The starting design was a 67-residue minibinder, three helices and a short strand, set against the beta-glucosidase BoGH3A from an unclassified Prevotella, or possibly just one domain of that enzyme. Every structure and ranking we will look at was computed, and none was checked by experiment.

The target sequence: MSYTTFVYSDLQFSKQKIRADENCVVSCTIRNSGSRSGDEVVQLYIRDELASVSRPMMELKGFQRVNLQAGESKKIEFGITPEMLSMLNEQMQRVVEPGTFRIMIGASANDIRLRGIIEIL

The starting binder: SSGLSWDEKAKLFLKLVEKSNFSDSLKKHLREFIKKLSKPNTVVSLKFPTYEDQEKFIKLFNYVFKQ

The predicted pose of the binder on its target:
Amino acid sequence: MSYTTFVYSDLQFSKQKIRADENCVVSCTIRNSGSRSGDEVVQLYIRDELASVSRPMMELKGFQRVNLQAGESKKIEFGITPEMLSMLNEQMQRVVEPGTFRIMIGASANDIRLRGIIEIL
Amino acid sequence: SSGLSWDEKAKLFLKLVEKSNFSDSLKKHLREFIKKLSKPNTVVSLKFPTYEDQEKFIKLFNYVFKQ
Repeated sequence: MSYTTFVYSDLQFSKQKIRADENCVVSCTIRNSGSRSGDEVVQLYIRDELASVSRPMMELKGFQRVNLQAGESKKIEFGITPEMLSMLNEQMQRVVEPGTFRIMIGASANDIRLRGIIEIL
Repeated sequence: SSGLSWDEKAKLFLKLVEKSNFSDSLKKHLREFIKKLSKPNTVVSLKFPTYEDQEKFIKLFNYVFKQ
């Protein structure tokens, strides 16, 4: 549908060092830098930095569709929840382990525009 | 033509999902996903049972919406 361009900027976190049971919010600004209105489907990916020893795994966690007129900007937010960060431990329980998580926002898996880190204490 | 409408893309995506080898449970979630995503300015989450499912979804979604 869209024949315009989008610029991603102003990545912000409500908190970057959080307990395993806390939510936080990541936000950014999307601008339509082209001359036509269009849709962008913004995607949120999360990677556990510790789990990447043998192969980095990016998990697609969220989507937000924005429709922007030419020159229009919009601030968007994604909630980051314990469920999104959880993994199964050896006792088959879903837990969030301490560690570093990379938070990535982009237009696709191969087009990451903003990168940040949160730490689970 | 140069572009399908959002609704036409959504219908194409669902047609391809129904023909896919995704589980029935995942197909149900993908129907709800598209319904929610079709409302502008909404935040939608997905959870994939396997990384293989995620990779198939990404290819399918990009085929319909990003190309």

The binder's strand lay along a target strand, with backbone hydrogen bonds from binder Val44 to target Phe63 and from binder Asn41 to target Arg65. Binder Phe33, Leu46 and Phe57 gathered around target Phe63, while binder Phe48, Gln54, Phe57 and Ile58 covered target Leu60. Binder Trp6 and Leu37 rested against target Val41 and Arg65, and binder Lys66 formed a salt bridge with target Glu40. Each trial edited the binder that was the running best at the time.

The first trial combined p.Ser2Lys with p.Ser45Pro, and it ranked worse. Binder position 2, in a loop, grazed target Tyr3 both before and after. In the strand, Ser45 had lightly touched target Lys61, Gly62 and Met84, and proline lost the Met84 contact. Binder Leu46 gained a backbone hydrogen bond to target Lys61, yet the starting design remained the running best.

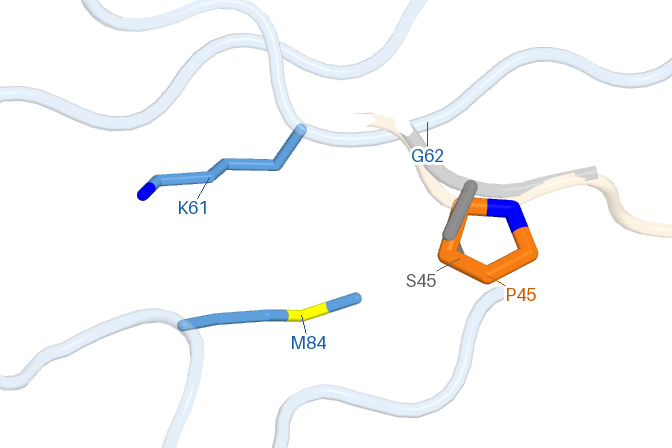
The p.Ser45Pro edit beside target Lys61, Gly62 and Met84, with the old side chain gray, the new one orange and target residues blue. Only one of the repeated predictions is pictured each time, with dashes for its possible hydrogen bonds; the text follows the consensus of the predictions, so the two can differ.

Trial 2 made p.Ser45Pro alone and also ranked worse. The same Met84 contact went and the same hydrogen bond appeared, so proline was enough to do harm. It lacks an amide hydrogen and restricts the backbone, which probably made it an awkward fit in this strand.

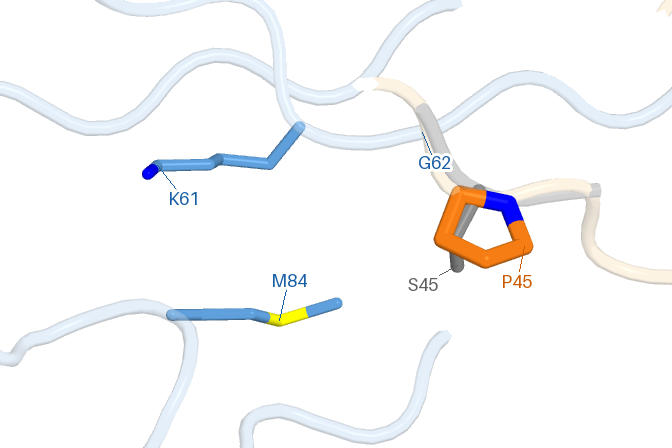
The p.Ser45Pro edit with target Lys61, Gly62 and Met84.

With p.Trp6Phe and p.Lys66Leu, trial 3 ranked about the same. The smaller ring in the first helix still met target Arg65 but no longer reached target Val41. In the third helix, leucine gave up the lysine's salt bridge and its hydrogen bonds to the backbone of target Val41 and Ala107, making a backbone bond with target Met1 instead. Elsewhere, binder Pro40 reached target Arg65 and binder Ile58 left target Leu60. Neither edit was kept.

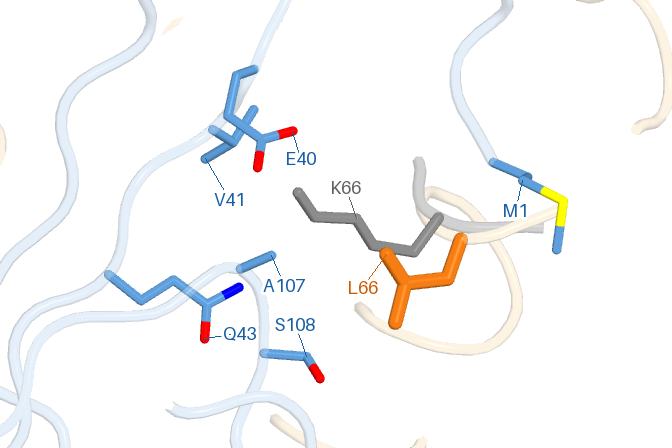
The p.Lys66Leu edit among target Met1, Glu40, Val41, Ala107 and Ser108.

Trial 4, p.Trp6Tyr with p.Lys66Asn, left the ranking essentially unchanged. Tyrosine likewise held target Arg65 and lost Val41. Asparagine hydrogen-bonded to the backbone of target Ala107 and leaned on Ser108, with no salt bridge. These edits were dropped too, but they suggested that other aromatic rings could serve at binder position 6 and that the bridge to target Glu40 was dispensable.

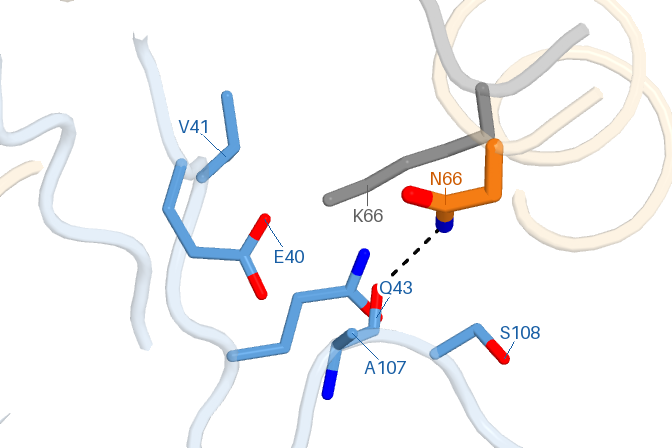
The p.Lys66Asn edit near target Glu40, Val41, Ala107 and Ser108.

Next came p.Val43Ala and p.Phe61Tyr, and trial 5 ranked worse. In the binder's strand, valine had touched target Gln64 and Phe78, whereas alanine reached only Gln64. The ring at binder position 61, in the third helix, moved from target Val41 to Phe63, which binder Leu37 now also met. Binder Lys66 lost its bonds to target Glu40 and Val41. Thinner hydrophobic contact could explain the decline, though either edit might have been responsible.

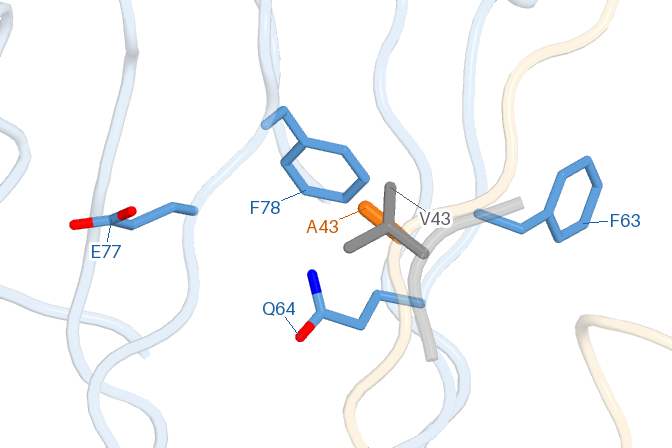
The p.Val43Ala edit with target Phe63, Gln64, Glu77 and Phe78.

Trial 6 paired p.Ser2Glu with p.Trp6Arg and ranked far worse. The variant could not be placed reliably on the target, so there were no new contacts to read. Serine had only grazed target Tyr3, but tryptophan had covered target Val41 and Arg65. Putting a positive charge beside that arginine in place of a ring was a plausible cause, although the glutamate could not be cleared.

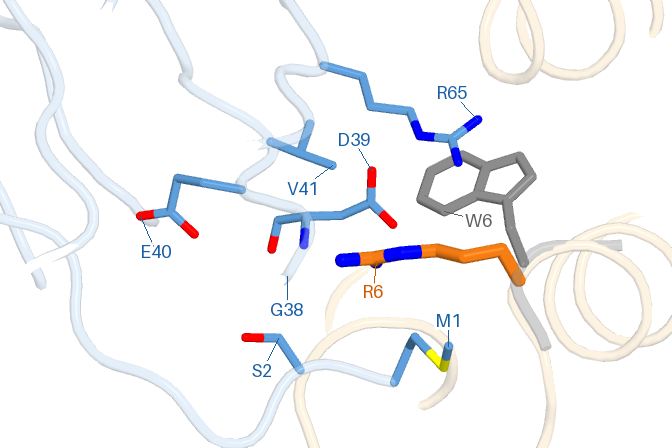
The p.Trp6Arg edit, with the variant laid onto the earlier design's pose, near target Asp39, Glu40, Val41 and Arg65.

In trial 7, p.Leu4Ile and p.Ser38Ile produced a far worse ranking. Binder position 4, in a loop, had no lasting contact with the target in either form. Position 38, in the second helix, kept its backbone hydrogen bond to target Arg65, but the neighbouring binder Leu37 came away from target Val41 and Arg65. A bulky, beta-branched side chain may have disturbed that helix, though this was not tested separately.

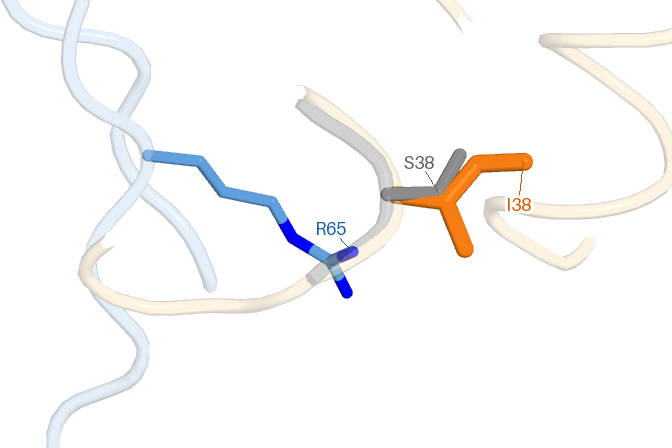
The p.Ser38Ile edit next to target Arg65.

Trial 8 brought p.Thr42Leu and p.Lys66Arg, and it ranked better. Leucine, in the loop before the strand, brushed target Phe63, Gln64 and Arg65 just as threonine had. Arginine traded the lysine's salt bridge and hydrogen bonds for light contact with target Met1, Glu40, Ala107, Ser108 and Asp111. The contacts did not explain the gain. Both edits were carried forward in the new running best.

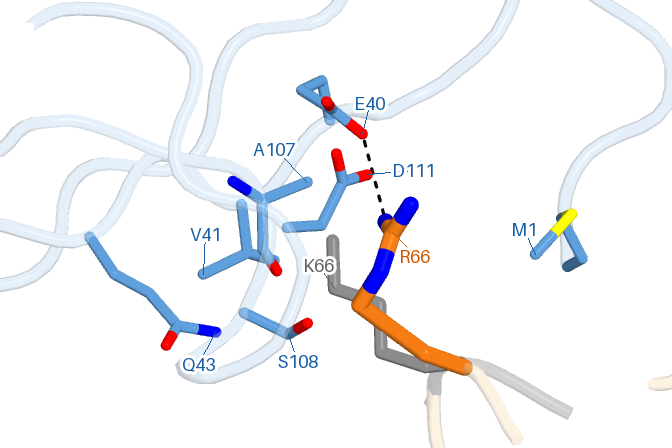
The p.Lys66Arg edit among target Met1, Glu40, Ala107, Ser108 and Asp111.

The single edit p.Lys47Asn ranked level with that design in trial 9. This loop lysine had formed a salt bridge with target Glu83 while sitting near the like charge of target Arg94. Asparagine shed both and hydrogen-bonded to target Lys61. The lost attraction and the relieved repulsion may have roughly cancelled, and the lysine stayed.

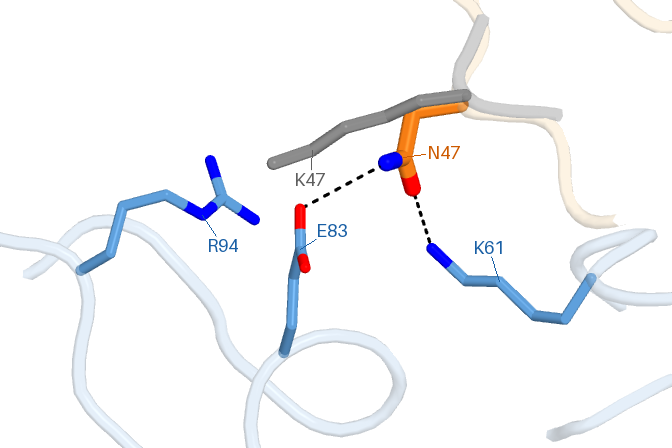
The p.Lys47Asn edit with target Lys61, Glu83 and Arg94.

Trial 10, carrying p.Ser1Gly and p.Phe48Met, ranked far worse. The binder's first residue stayed clear of the target either way. Loop residue Phe48 had lain against target Leu60, and methionine failed to hold that contact. Binder Lys47 also lost its bridge to target Glu83, while binder Leu46 gained the backbone bond to target Lys61. Losing the ring seemed the likelier cause, since a flexible chain offers leucine no broad, rigid face.

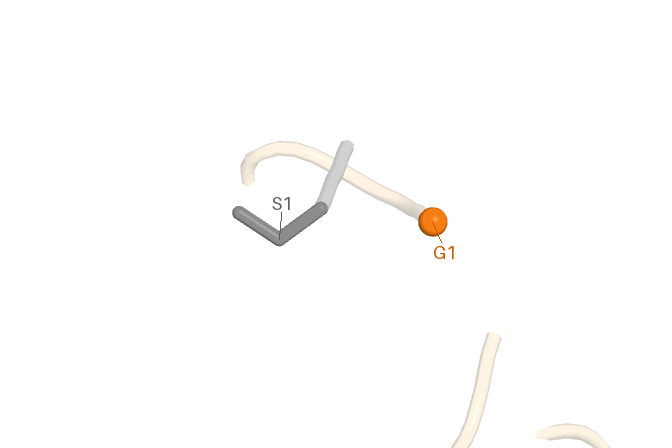
The p.Ser1Gly edit, with the old binder laid onto the new pose and no target residue close enough to draw.

For trial 11 the edits were p.Asn41Gly and p.Gln67Asn, and the design ranked better. Glycine kept the loop's backbone hydrogen bond with target Arg65 and gave up contact with target Lys74. At the binder's tail, a faint contact with target Met1 disappeared. Binder Leu37 now reached target Phe63 and Gln64, and binder Pro40 met target Arg65, although the bridge to target Glu83 was lost. Glycine's backbone freedom may have let the loop settle closer, but the credit belonged to the pair, which entered the running best.

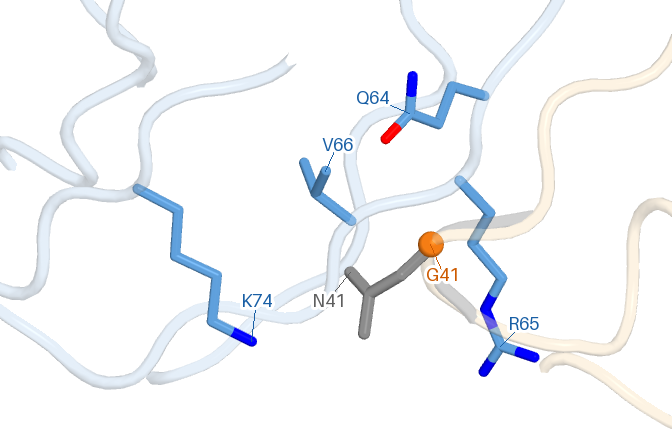
The p.Asn41Gly edit alongside target Gln64, Arg65, Val66 and Lys74.

Trial 12 tried p.Ser2Lys by itself, and the ranking hardly moved. Serine had by then been resting against target Tyr3. Lysine did not, and binder Ile58 lost contact with target Ala109. Apparently neither contact mattered much, which fitted with proline being the trouble in the first trial. The edit was not kept.

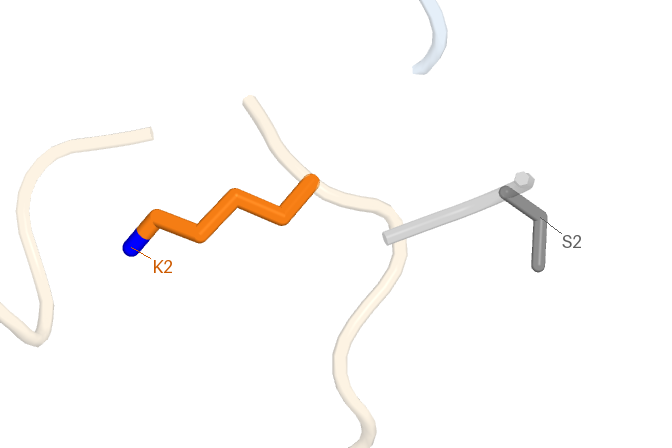
The p.Ser2Lys edit, with the old binder laid onto the new pose and no target residue within drawing range.

Trial 13 made p.Phe33Tyr, which ranked better. This ring in the second helix actually loosened its contact with target Phe63, and the gains came along the strand. Binder Val44 closed against target Phe63, and binder Leu46 met target Leu60 and formed the backbone bond with target Lys61. Binder Lys47 was also no longer near target Arg94. The added hydroxyl perhaps shifted the helix and let the strand seat more fully. Since that backbone bond had also appeared in designs that ranked worse, it was unlikely to be the whole explanation. Tyr33 joined the running best.

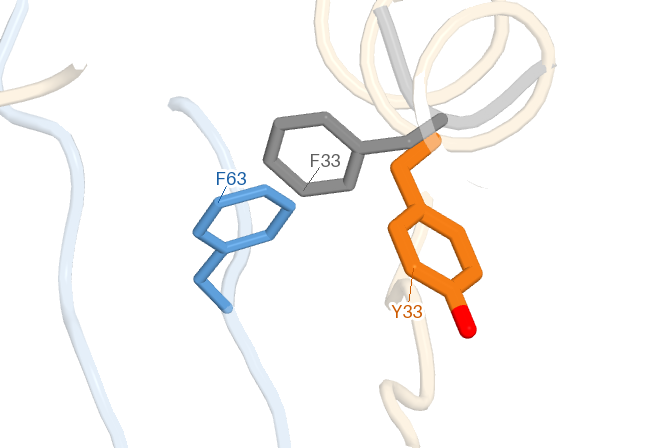
The p.Phe33Tyr edit next to target Phe63.

Together, p.Thr50Ser and p.Glu52Asn made no real difference to the ranking in trial 14. These binder positions, just before and within the third helix, had no persistent target contact before or after, so there was presumably little to gain or lose. Neither edit was retained.

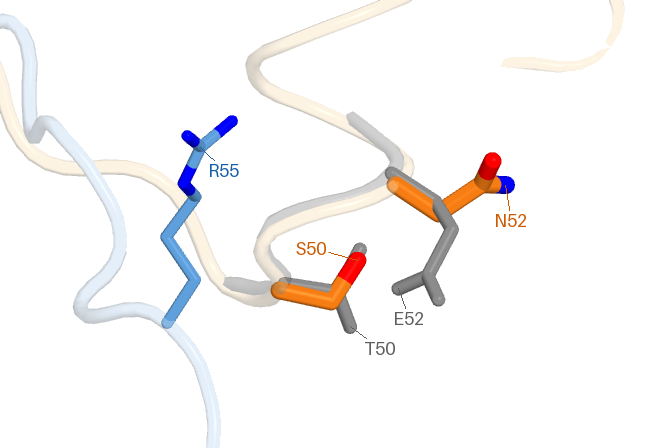
The p.Glu52Asn and p.Thr50Ser edits, with target Arg55.

With p.Phe57His, trial 15 ranked far worse. From the third helix, phenylalanine had spanned target Leu60 and Phe63, but histidine held only Phe63. Binder Leu37 left target Val41, though it gained a backbone bond to target Arg65. Binder Leu46 left target Gly62, and binder Lys47 again approached target Arg94. A smaller, polar ring was evidently a poor match for this hydrophobic patch.

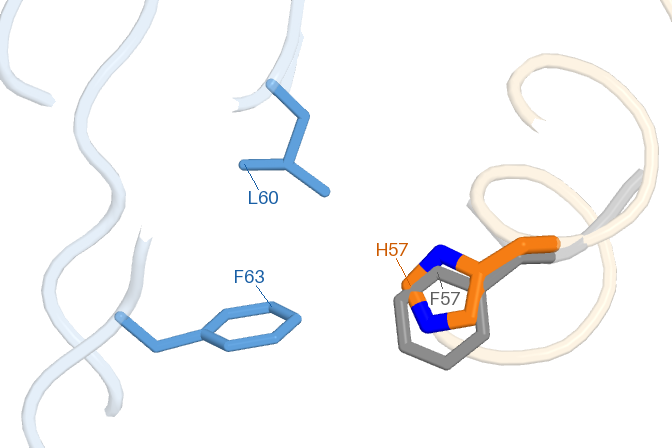
The p.Phe57His edit with target Leu60 and Phe63.

Trial 16 joined p.Phe48Leu to p.Arg66Lys and ranked worse. Leucine only skimmed target Leu60, where phenylalanine had made firm contact. Binder Arg66 had by this stage formed a salt bridge with target Asp111, and lysine returned to target Glu40 and the backbone of Val41 and Ala107. Either edit could have contributed, though the weakened hold on Leu60 echoed the methionine variant.

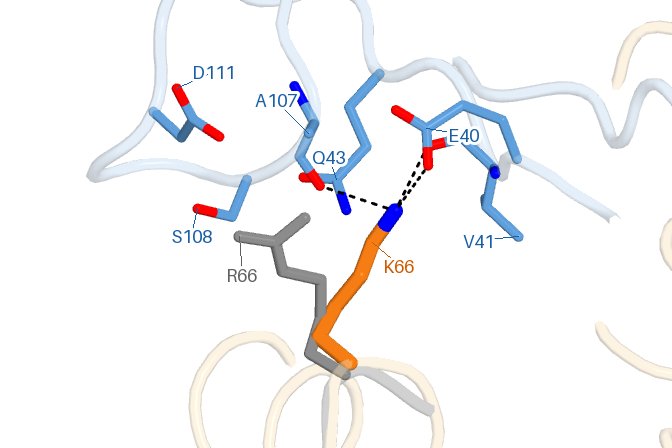
The p.Arg66Lys edit among target Glu40, Val41, Ala107 and Asp111.

In trial 17, p.Leu42Lys with p.Phe48Glu ranked far worse. Lysine, like leucine, grazed target Phe63 and Gln64, and it also brushed Arg65. Glutamate lost target Leu60 altogether, as one might expect of a charge offered to a hydrophobic side chain. Binder Leu37, Leu46 and Lys47 lost their contacts with target Val41, Gly62 and Glu83, respectively, and new ones, such as binder Trp6 with target Asp39, did not compensate. Every replacement of Phe48 had ranked lower, although each came with another edit.

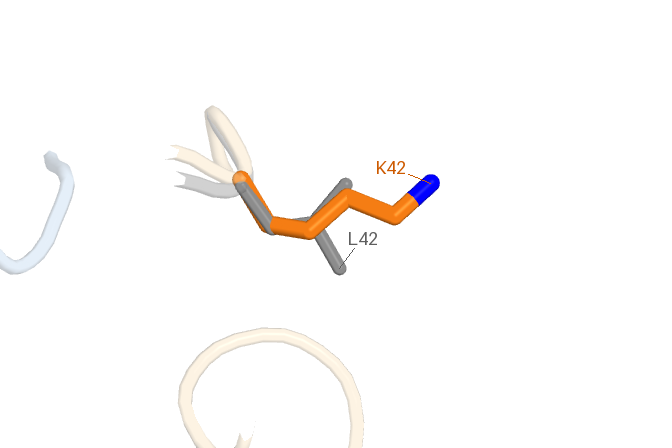
The p.Leu42Lys edit, with no target residue near enough to be drawn.

The overall best was therefore the design from trial 13, carrying p.Phe33Tyr, p.Asn41Gly, p.Thr42Leu, p.Lys66Arg and p.Gln67Asn. It ranked far better than the start, and its interface was predicted with confidence.

The final binder: SSGLSWDEKAKLFLKLVEKSNFSDSLKKHLREYIKKLSKPGLVVSLKFPTYEDQEKFIKLFNYVFRN

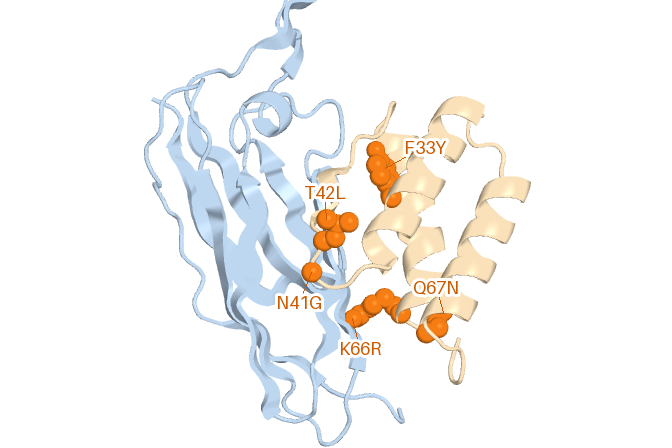
The whole final complex, with the target pale blue, the binder pale orange and the side chains that differ from the start as orange spheres.

So what did this target want? The predictions favored a binder whose backbone paired with target Lys61, Phe63 and Arg65, through binder Leu46, Val44 and Gly41, with hydrophobic side chains around that pairing. The clearest preference was for phenylalanine at binder position 57, across target Leu60 and Phe63, with less direct evidence for another at position 48 on Leu60. The best design also kept an aromatic ring at position 6 and Leu37 over target Val41 and Arg65, Val43 against target Phe78, Phe61 on target Val41 and Phe63, and Gln54 hydrogen-bonded to the target backbone at Met58 and Leu60.

Tyrosine was favored at binder position 33, while Gly41, Leu42, Arg66 and Asn67 were supported only as parts of paired edits. Salt bridges at the rim, from binder positions 47 and 66, appeared negotiable. The predictions argued against proline at position 45 and histidine at 57, and, more tentatively, against giving up the ring at 6 or 48, putting isoleucine at 38, or shrinking Val43.